Variants of a nanobody designed against a bacterial DUF3293 protein

The target is a bacterial DUF3293 domain-containing protein, with the sequence: MNPVYFETHFKTPTYIKNWPNEFAIITAYATTGEVWTEERNNQADNNLKSELLKQSGWVERLIGYSPTTGHAEPGWATAISFDIACNIGQLFYQDAIYYVESNQLYVSFCDHRRFKVFVESFQARIESRL

The starting nanobody, numbered sequentially along its chain, is: EVQVVESGGGLVQPGGSLRLSCAASGFSSTFILGNIGWYRQAPGNQHERVAIIKRGGEADFPDSVKGRFTISRDNAKNTGYLQMNSLKSEDTAVYYCATVIEDEYGNMYLYWGQGTQVTVSS

Here is the predicted structure of the unmutated complex.
């Protein structure tokens, strides 16, 4: 698994008061090693949001970033099961997704290798913008 | 109008076989049919992944169906196929196809079919 997945921190454009006990974090942006245009990334991002809204009544903007480089990718936090999150990620060409369960942040491959690998507490990885 | 249509469901006895088709149509010949996935849902359950096949033919399966199901695609016909062998009562579900269609600029659009019923009963 790419070590960069374990560096990721998150921020929100708005304050989120009540996080669900379980939720996924999924992006539709180009995977590691690919470069897409801004328009292609934005279109994929919008299509992912539309799919997640069909699955869940809770979908919030979340931005994943590297604290080392500052590189940031928009994504979505959504209250769906781990297996559904991996299925959607795989359809949207994602190698991996993040999952939060009881304030524990995990990363997982989306394919048959899917297994929650612990990263850190989610509170330690989320930057609240108050 | 883009359509994704499943076919091939039905009633079969345990140990039997069925072949499902997922046909995508209604889009320009410059568009590309990307990953084709099969999912199933039994009453009271969430969707379970059954298979996915990439455009290049690489397939991925969960352990529950590995060795019993195979997946293929005919890119010239924009159609995917799920061959289900050694069927068990636990395979009873509505089977849905999902596919990503990419336009000539690389924009991705996800489409789901309507579902086809598979019933395995003695």
């Amino acid at each position: 698994m790419n070590p960069v997945y374990f560096e990721t921190h998150f921020k929100t454009p708005t304050y989120i008061k009540n996080w669900p006990n379980e939720f996924a974090i999924i992006t539709a942006y180009a995977t590691t090693g690919e470069v897409w245009t801004e328009e292609r990334n934005n279109q994929a991002d919008n299509n992912l949001k539309s799919e997640l809204l069909k699955q869940s009544g809770w979908v919030e903007r979340l931005i994943g970033y590297s604290p080392t480089t500052g590189h940031a990718e928009p994504g979505w936090a959504t209250a769906i099961s781990f297996d559904i999150a991996c299925n959607i990620g795989q359809l949207f060409y994602q190698d991996a997704i993040y999952y939060v369960e009881s304030n524990q942040l995990y990363v997982s491959f989306c394919d048959h290798r899917r297994f929650k690998v612990f990263v850190e507490s989610f509170q330690a990885r989320i930057e609240s913008r108050l | 109008e883009v359509q994704v249509v499943e076919s091939g469901g039905g009633l079969v006895q345990p140990g039997g076989s069925l072949r499902l088709s997922c046909a995508a149509s209604g889009f320009s010949s410059t568009f590309i049919l990307g990953n084709i996935g099969w999912y199933r849902q039994a009453p009271g359950n969430q969707h379970e992944r059954v298979a996915i096949i990439k455009r290049g033919g690489e397939a991925d399966f969960p352990d529950s169906v590995k060795g019993r199901f195979t997946i293929s695609r005919d890119n010239a016909k924009n159609t995917g196929y799920l061959q289900m062998n050694s069927l068990k009562s636990e395979d009873t579900a509505v089977y849905y196809c999902a596919t990503v269609i990419e336009d000539e600029y690389g924009n991705m659009y996800l489409y789901w079919g309507q579902g086809t019923q598979v019933t395995v009963s003695s």

All structures and outcomes here are computed predictions, and none is measured in an assay.

The first mutant combines Asn35Glu in the binder's CDR1 with Gly106Tyr, Asn107Asp and Leu110His in CDR3. Asn35 hydrogen-bonds to the backbone of target Gln90, Gly106 and Asn107 meet target Arg40 and Gln43, and Leu110 rests against target Glu51, Leu91 and Phe92. Predicted engagement with the target fades sharply, and no reliable complex emerges. Polar histidine may suit the hydrophobic Leu91 and Phe92 poorly, but the effects cannot be separated.

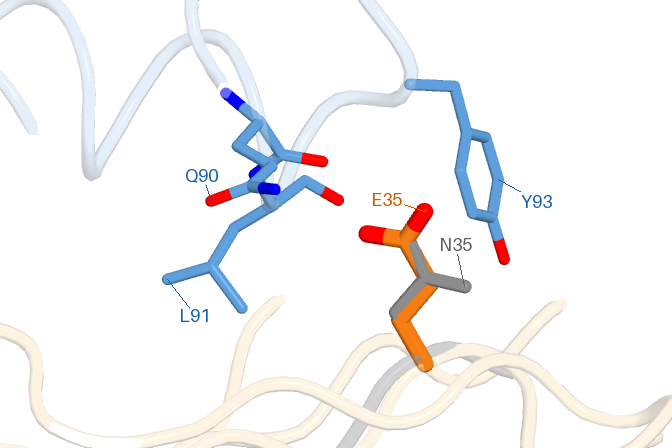
Asn35Glu is overlaid on the earlier pose near target Gln90, Leu91 and Tyr93, with the old side chain gray, the new one orange and target residues blue. Dashes in these pictures mark polar contacts in a single prediction; the text follows the consensus of the predictions, so the two can differ.

Asp60Tyr replaces a CDR2 aspartate that hydrogen-bonds to target Gln90 and His112 while lying close to the like-charged target Asp111. The modelled grip loosens greatly, leaving the binder's placement uncertain. The aspartate's hydrogen bonds probably outweigh any repulsion, and a bulky ring is unlikely to reproduce them.

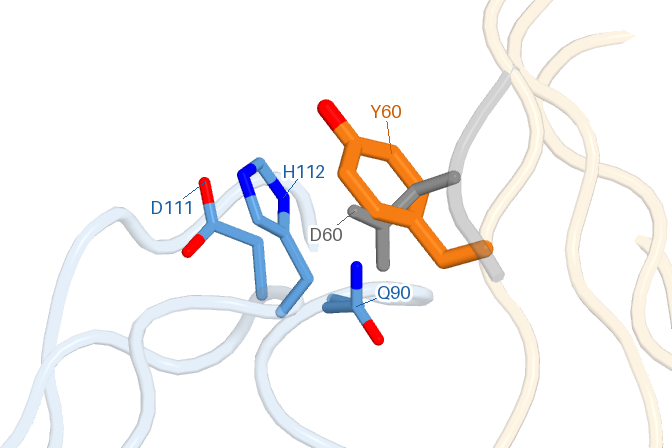
Asp60Tyr is shown with target Gln90, Asp111 and His112.

Asn35Asp alters only the residue that bonds to the backbone of target Gln90 and leans on target Tyr93. Carrying it, the binder is severely impaired in predicted binding and has no dependable pose. Aspartate is about the size of asparagine but cannot donate a hydrogen bond to a backbone carbonyl, so the missing donor or the added charge is the likely cause.

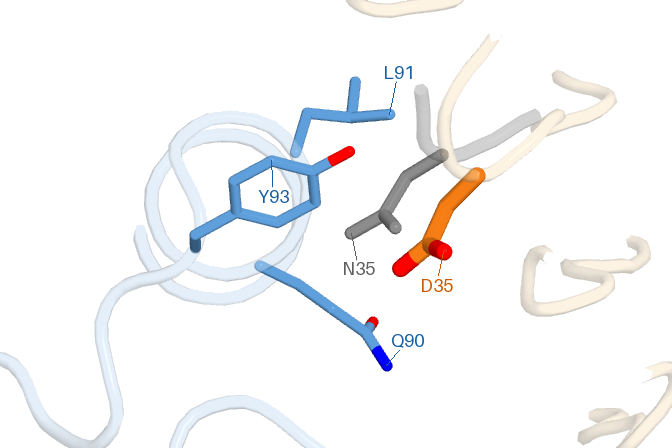
Asn35Asp is shown with target Gln90, Leu91 and Tyr93.

Asp60Pro exchanges the partner of target Gln90 and His112 for a compact, cyclic residue. Engagement is expected to fall steeply, and the new contacts cannot be assigned. Proline has no side-chain group for hydrogen bonding and may also distort the CDR2 backbone.

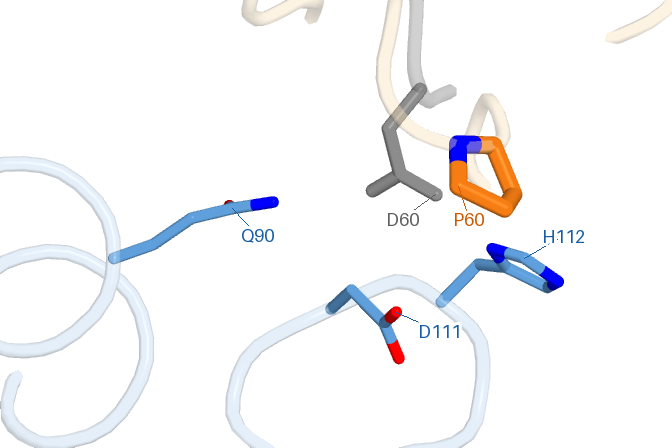
Asp60Pro is overlaid on the earlier pose near target Gln90, Asp111 and His112.

The next mutant carries Asn35Tyr, Gly37Arg, Met108Leu and Tyr109Ser. Beyond the bond from Asn35 to target Gln90, Gly37 grazes target Leu91, Met108 lies against target Trp36 and Tyr93, and Tyr109 against target Gln43. The computed grip slackens markedly, with no trustworthy arrangement of the chains. The larger CDR1 side chains may crowd the target, although the CDR3 edits could also contribute.

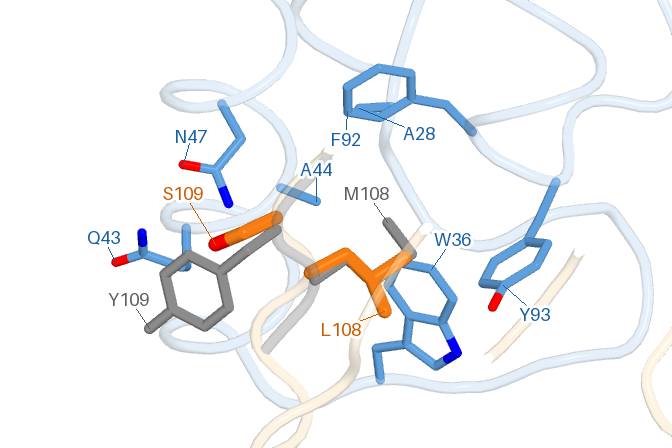
Met108Leu and Tyr109Ser are overlaid on the earlier pose among target residues including Trp36, Gln43, Asn47 and Tyr93.

Val100Met, Gly106Tyr, Met108Trp and Leu110Arg all fall in CDR3. Val100 and Met108 share target Tyr93, the Gly106 backbone bonds to target Arg40, and Leu110 covers target Leu91 and Phe92. With these edits, predicted binding is greatly impaired and the pose is unresolved. Every replacement is larger, which suggests overfilling, and arginine brings a charge to a partly hydrophobic site.

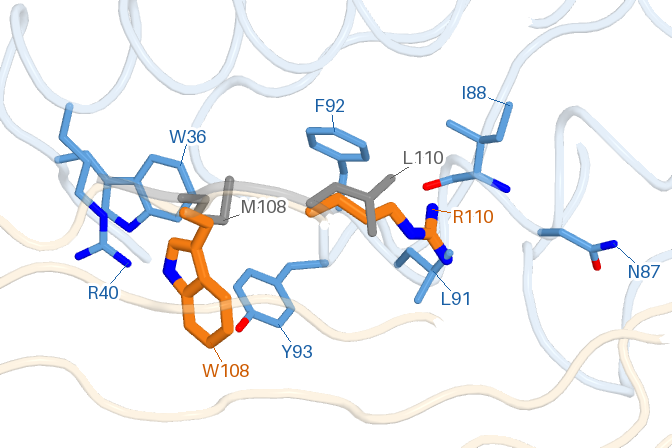
Met108Trp and Leu110Arg are overlaid on the earlier pose among target residues including Trp36, Leu91, Phe92 and Tyr93.

Ile52Phe changes a CDR2 residue that sits against target Gln90. Predicted engagement intensifies strongly, and this mutant replaces the starting sequence as the working design. Phe52 reaches target Leu91 as well as Gln90, although binder Trp112 no longer packs against target Glu51. The broad, flat ring probably covers this stretch of helix more fully than isoleucine does.

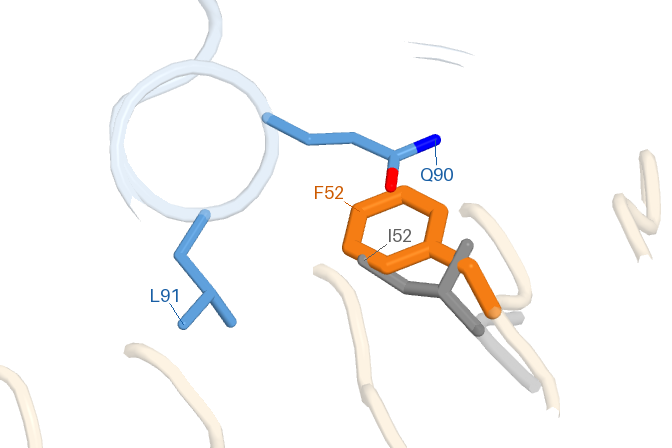
Ile52Phe is shown with target Gln90 and Leu91.

Phe61Asn, Met108Gly, Tyr109Asn and Leu110Ile are made on that background. Phe61 brushes target His112, Met108 contacts target Trp36, Ala44 and Tyr93, Tyr109 meets target Gln43, and Leu110 meets target Glu51, Leu91 and Phe92. The modelled grip loosens. Ile110 keeps the leucine's partners and Asn109 hydrogen-bonds to target Asn47, but Gly108 retains only its backbone bond to Asn47, and the salt bridge from binder Glu102 to target Arg40 disappears. Losing the methionine's packing is a plausible part of the cost.

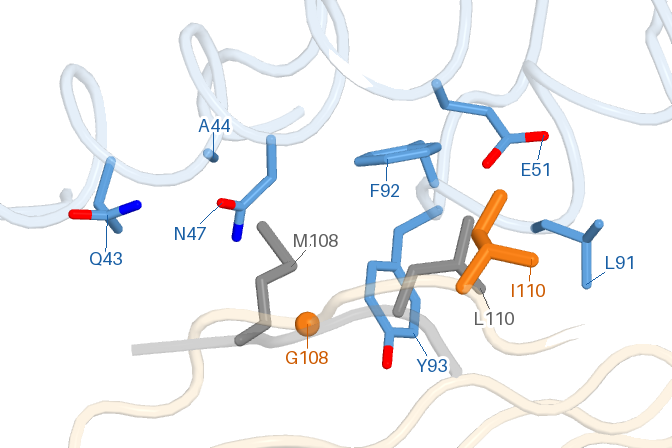
Met108Gly and Leu110Ile are shown among target residues including Ala44, Asn47, Leu91 and Tyr93.

Ala98Tyr replaces a small CDR3 residue in contact with target Leu91. Relative to the working design, the binder is heavily impaired in computed binding and cannot be placed with confidence. The space beside Leu91 probably admits a methyl group but not a phenol ring.

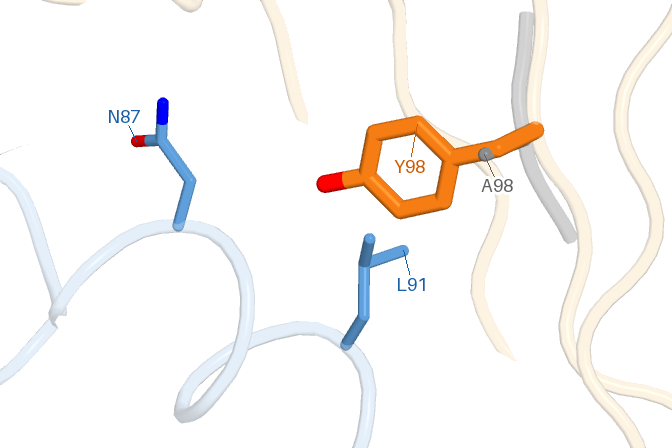
Ala98Tyr is overlaid on the earlier pose near target Asn87 and Leu91.

Another mutant joins Gly34Ile, Phe61Ser, Gly106Asp and Leu110Arg. Gly34 and Phe61 only skim target Tyr93 and His112, respectively, whereas Gly106 bonds to target Arg40 and Leu110 lies on target Glu51, Leu91 and Phe92. Engagement is predicted to fade drastically, without a credible pose. The new charges complement target Arg40 and Glu51 in principle, but any benefit may be outweighed by lost leucine packing or glycine flexibility.

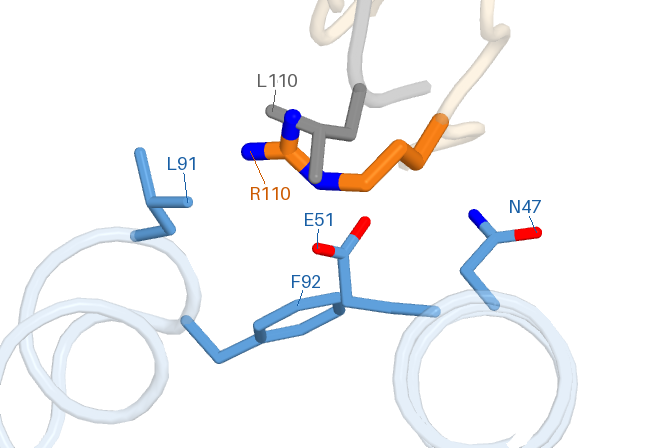
Leu110Arg is shown with target Asn47, Glu51, Leu91 and Phe92.

Phe31Asp, Phe52Ile, Asp60His and Asn107Asp come together next. Phe31 has no persistent target contact, Phe52 covers target Gln90 and Leu91, Asp60 bonds to target Gln90 and His112, and Asn107 touches target Gln43. The predicted grip weakens greatly, and the geometry is uncertain. Giving up Phe52 and Asp60 probably both matter, judging by the single edits at those positions.

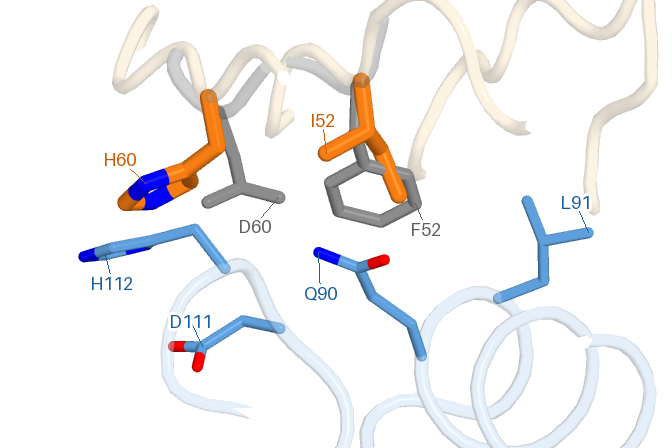
Asp60His and Phe52Ile are shown with target Gln90, Leu91, Asp111 and His112.

Gly37Ala, Glu102Asp, Asn107Asp and Leu110Asp form the following mutant. Gly37 and Leu110 border target Leu91, Glu102 pairs with target Arg40 and bonds to target Tyr93, and Asn107 adjoins target Gln43. So edited, the binder is expected to bind far more poorly, and no settled complex results. Burying a carboxylate at position 110 could be costly, as could the shorter reach of Asp102, but neither is tested alone.

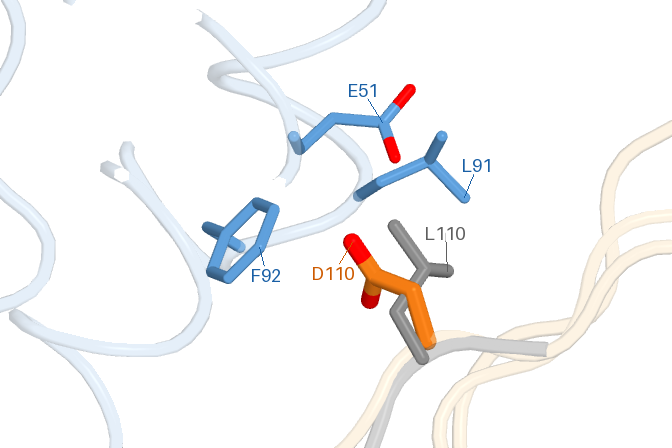
Leu110Asp is overlaid on the earlier pose near target Glu51, Leu91 and Phe92.

Tyr109Glu substitutes an acid for the CDR3 ring resting on target Gln43. Computed engagement intensifies, and the edit joins Phe52 in the working design. Glu109 makes only glancing contact with target Asn47, while binder Trp112 regains its packing against target Glu51. A flexible, charged side chain may suit this polar surface, but the contacts do not clearly explain the gain.

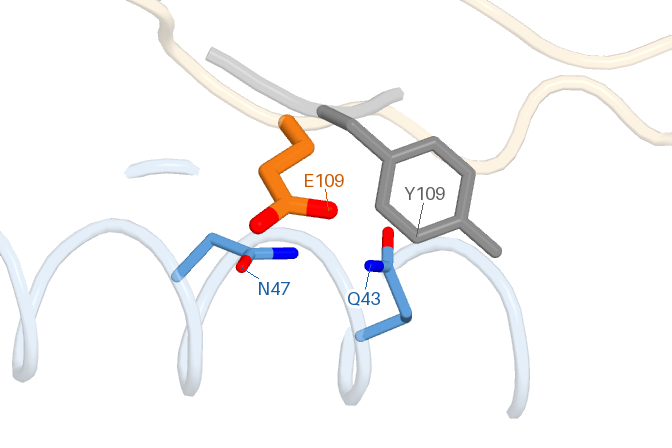
Tyr109Glu is shown with target Gln43 and Asn47.

Asp60Met puts a neutral, flexible chain in place of the aspartate that bonds to target Gln90 and His112 beside target Asp111. The modelled grip loosens. Met60 lies against Asp111 without charge repulsion but forms none of the aspartate's hydrogen bonds. Binder Asn35 and Arg49 pick up bonds to target Gln90, apparently without making up the difference.

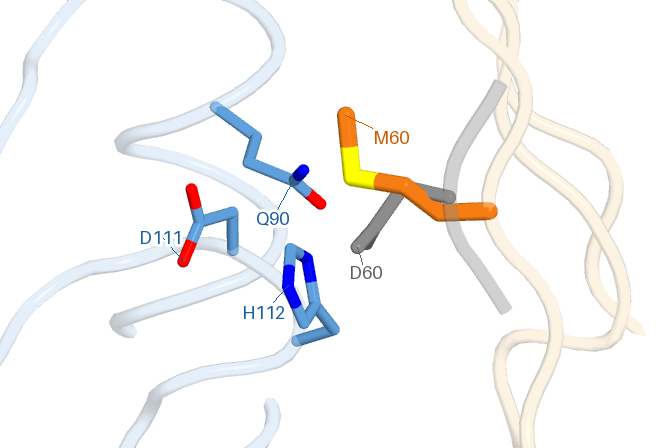
Asp60Met is shown with target Gln90, Asp111 and His112.

Phe31Ser and Leu33Ile, at CDR1 positions without lasting target contacts, are combined with Asp60His and Glu109Asp. Asp60 bonds to target Gln90 and His112, and Glu109 just reaches target Asn47. Carrying this set, the binder is strongly impaired in predicted binding, and its orientation is undetermined. Replacing Asp60 is the likeliest cause, given the single edits there, though the others may add to it.

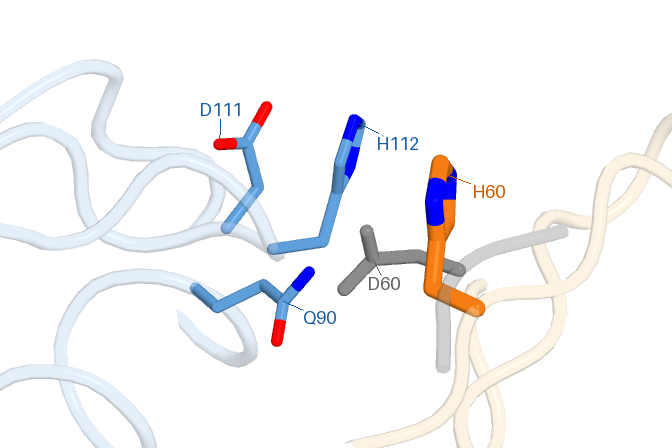
Asp60His is shown with target Gln90, Asp111 and His112.

Ser28Pro, Ile32Arg, Leu33Pro and Ile36Leu alter CDR1 residues that make no consistent contact with the target. Engagement is predicted to intensify, and all four enter the working design. Of the new residues only Leu36 touches the target, lightly, at Leu91. Its neighbour Asn35, however, gains packing against Leu91, a bond to the backbone of target Gln90 and a bond from its own backbone to target Tyr93. Some contacts lapse, including the salt bridge between binder Glu102 and target Arg40. Together the edits may reshape or stiffen the loop so that it presents Asn35 better.

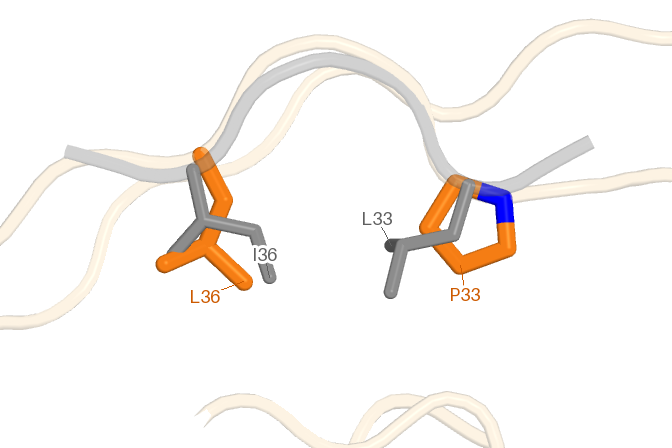
Ile36Leu and Leu33Pro are shown, with no target residue near enough to be drawn.

Pro33Met, Asn35Lys, Phe52Ile and Met108Arg are then applied. Pro33 has no regular target partner, Asn35 and Phe52 both meet target Gln90 and Leu91, and Met108 nestles among target Trp36, Ala44, Phe92 and Tyr93. The computed grip becomes much looser. Lys35 keeps the hydrogen bonds but leaves Leu91, and Ile52 still reaches Gln90 and Leu91. Arg108 packs only against Tyr93 and brings its positive charge near target Arg40. That repulsion and the reduced hydrophobic cover probably share responsibility.

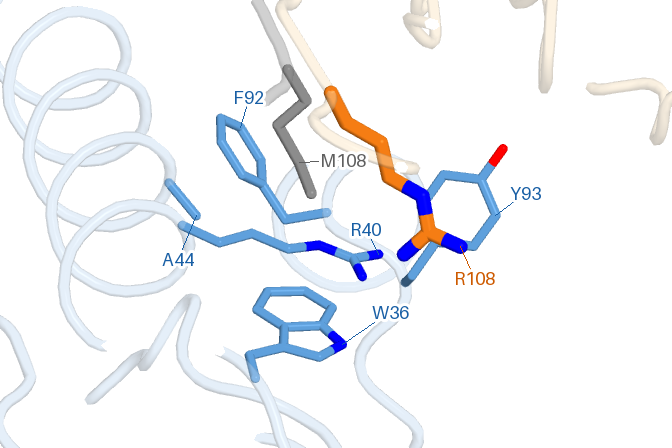
Met108Arg is shown with target Trp36, Arg40, Ala44, Phe92 and Tyr93.

Phe52Ser exchanges the ring lying over target Gln90 and Leu91 for a small hydroxyl side chain. With it, predicted binding is impaired relative to the working design. Ser52 and binder Arg49 gain hydrogen bonds to target Gln90, but binder Asp60 loses its own, and the Asn35 backbone releases target Tyr93. New polar contacts here seem not to compensate for aromatic packing.

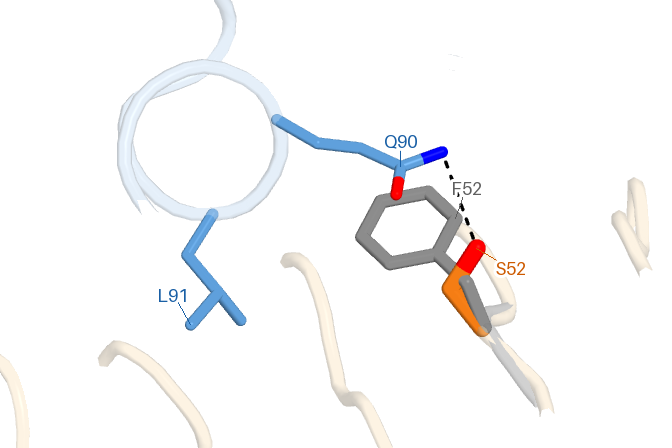
Phe52Ser is shown with target Gln90 and Leu91.

The best design of the series carries Ser28Pro, Ile32Arg, Leu33Pro, Ile36Leu, Ile52Phe and Tyr109Glu. Its interface is modelled with confidence, and it is predicted to bind far better than the starting nanobody. Its sequence is: EVQVVESGGGLVQPGGSLRLSCAASGFPSTFRPGNLGWYRQAPGNQHERVAFIKRGGEADFPDSVKGRFTISRDNAKNTGYLQMNSLKSEDTAVYYCATVIEDEYGNMELYWGQGTQVTVSS

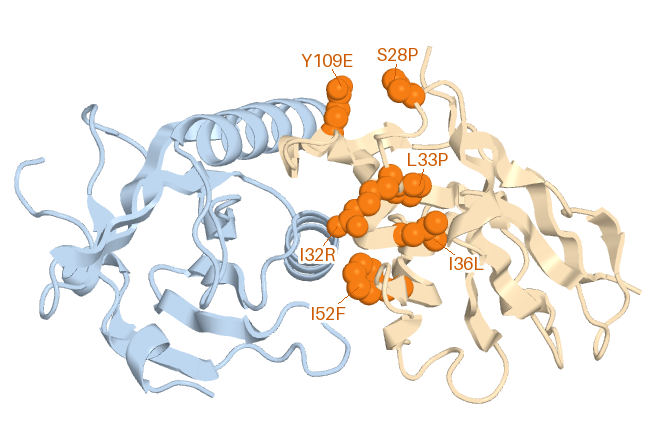
The whole final complex is shown with the target pale blue, the binder pale orange and the side chains that differ from the start as orange spheres.

The predictions favor a binder that covers target Gln90 through Tyr93 with closely fitted hydrophobic groups flanked by hydrogen bonds. Single edits support an aromatic ring at binder position 52, a neutral amide at 35, a small residue at 98, glutamate over tyrosine at 109, and aspartate at 60, where bonding to target Gln90 and His112 appears worth the proximity of target Asp111. Combined edits suggest, less firmly, keeping methionine at 108 among the target's aromatic residues, leucine at 110 against target Leu91 and Phe92, and the proline-containing CDR1. The binder's framework residues Tyr39, Gln46 and Trp112 also contact the target, but are never varied.

The changes to avoid, on these predictions, are replacing Asp60, putting an acid at 35, adding bulk at 98 and removing the ring at 52. Charged side chains at 108 or 110 are also suspect, since they occur only in mutants expected to bind far more weakly.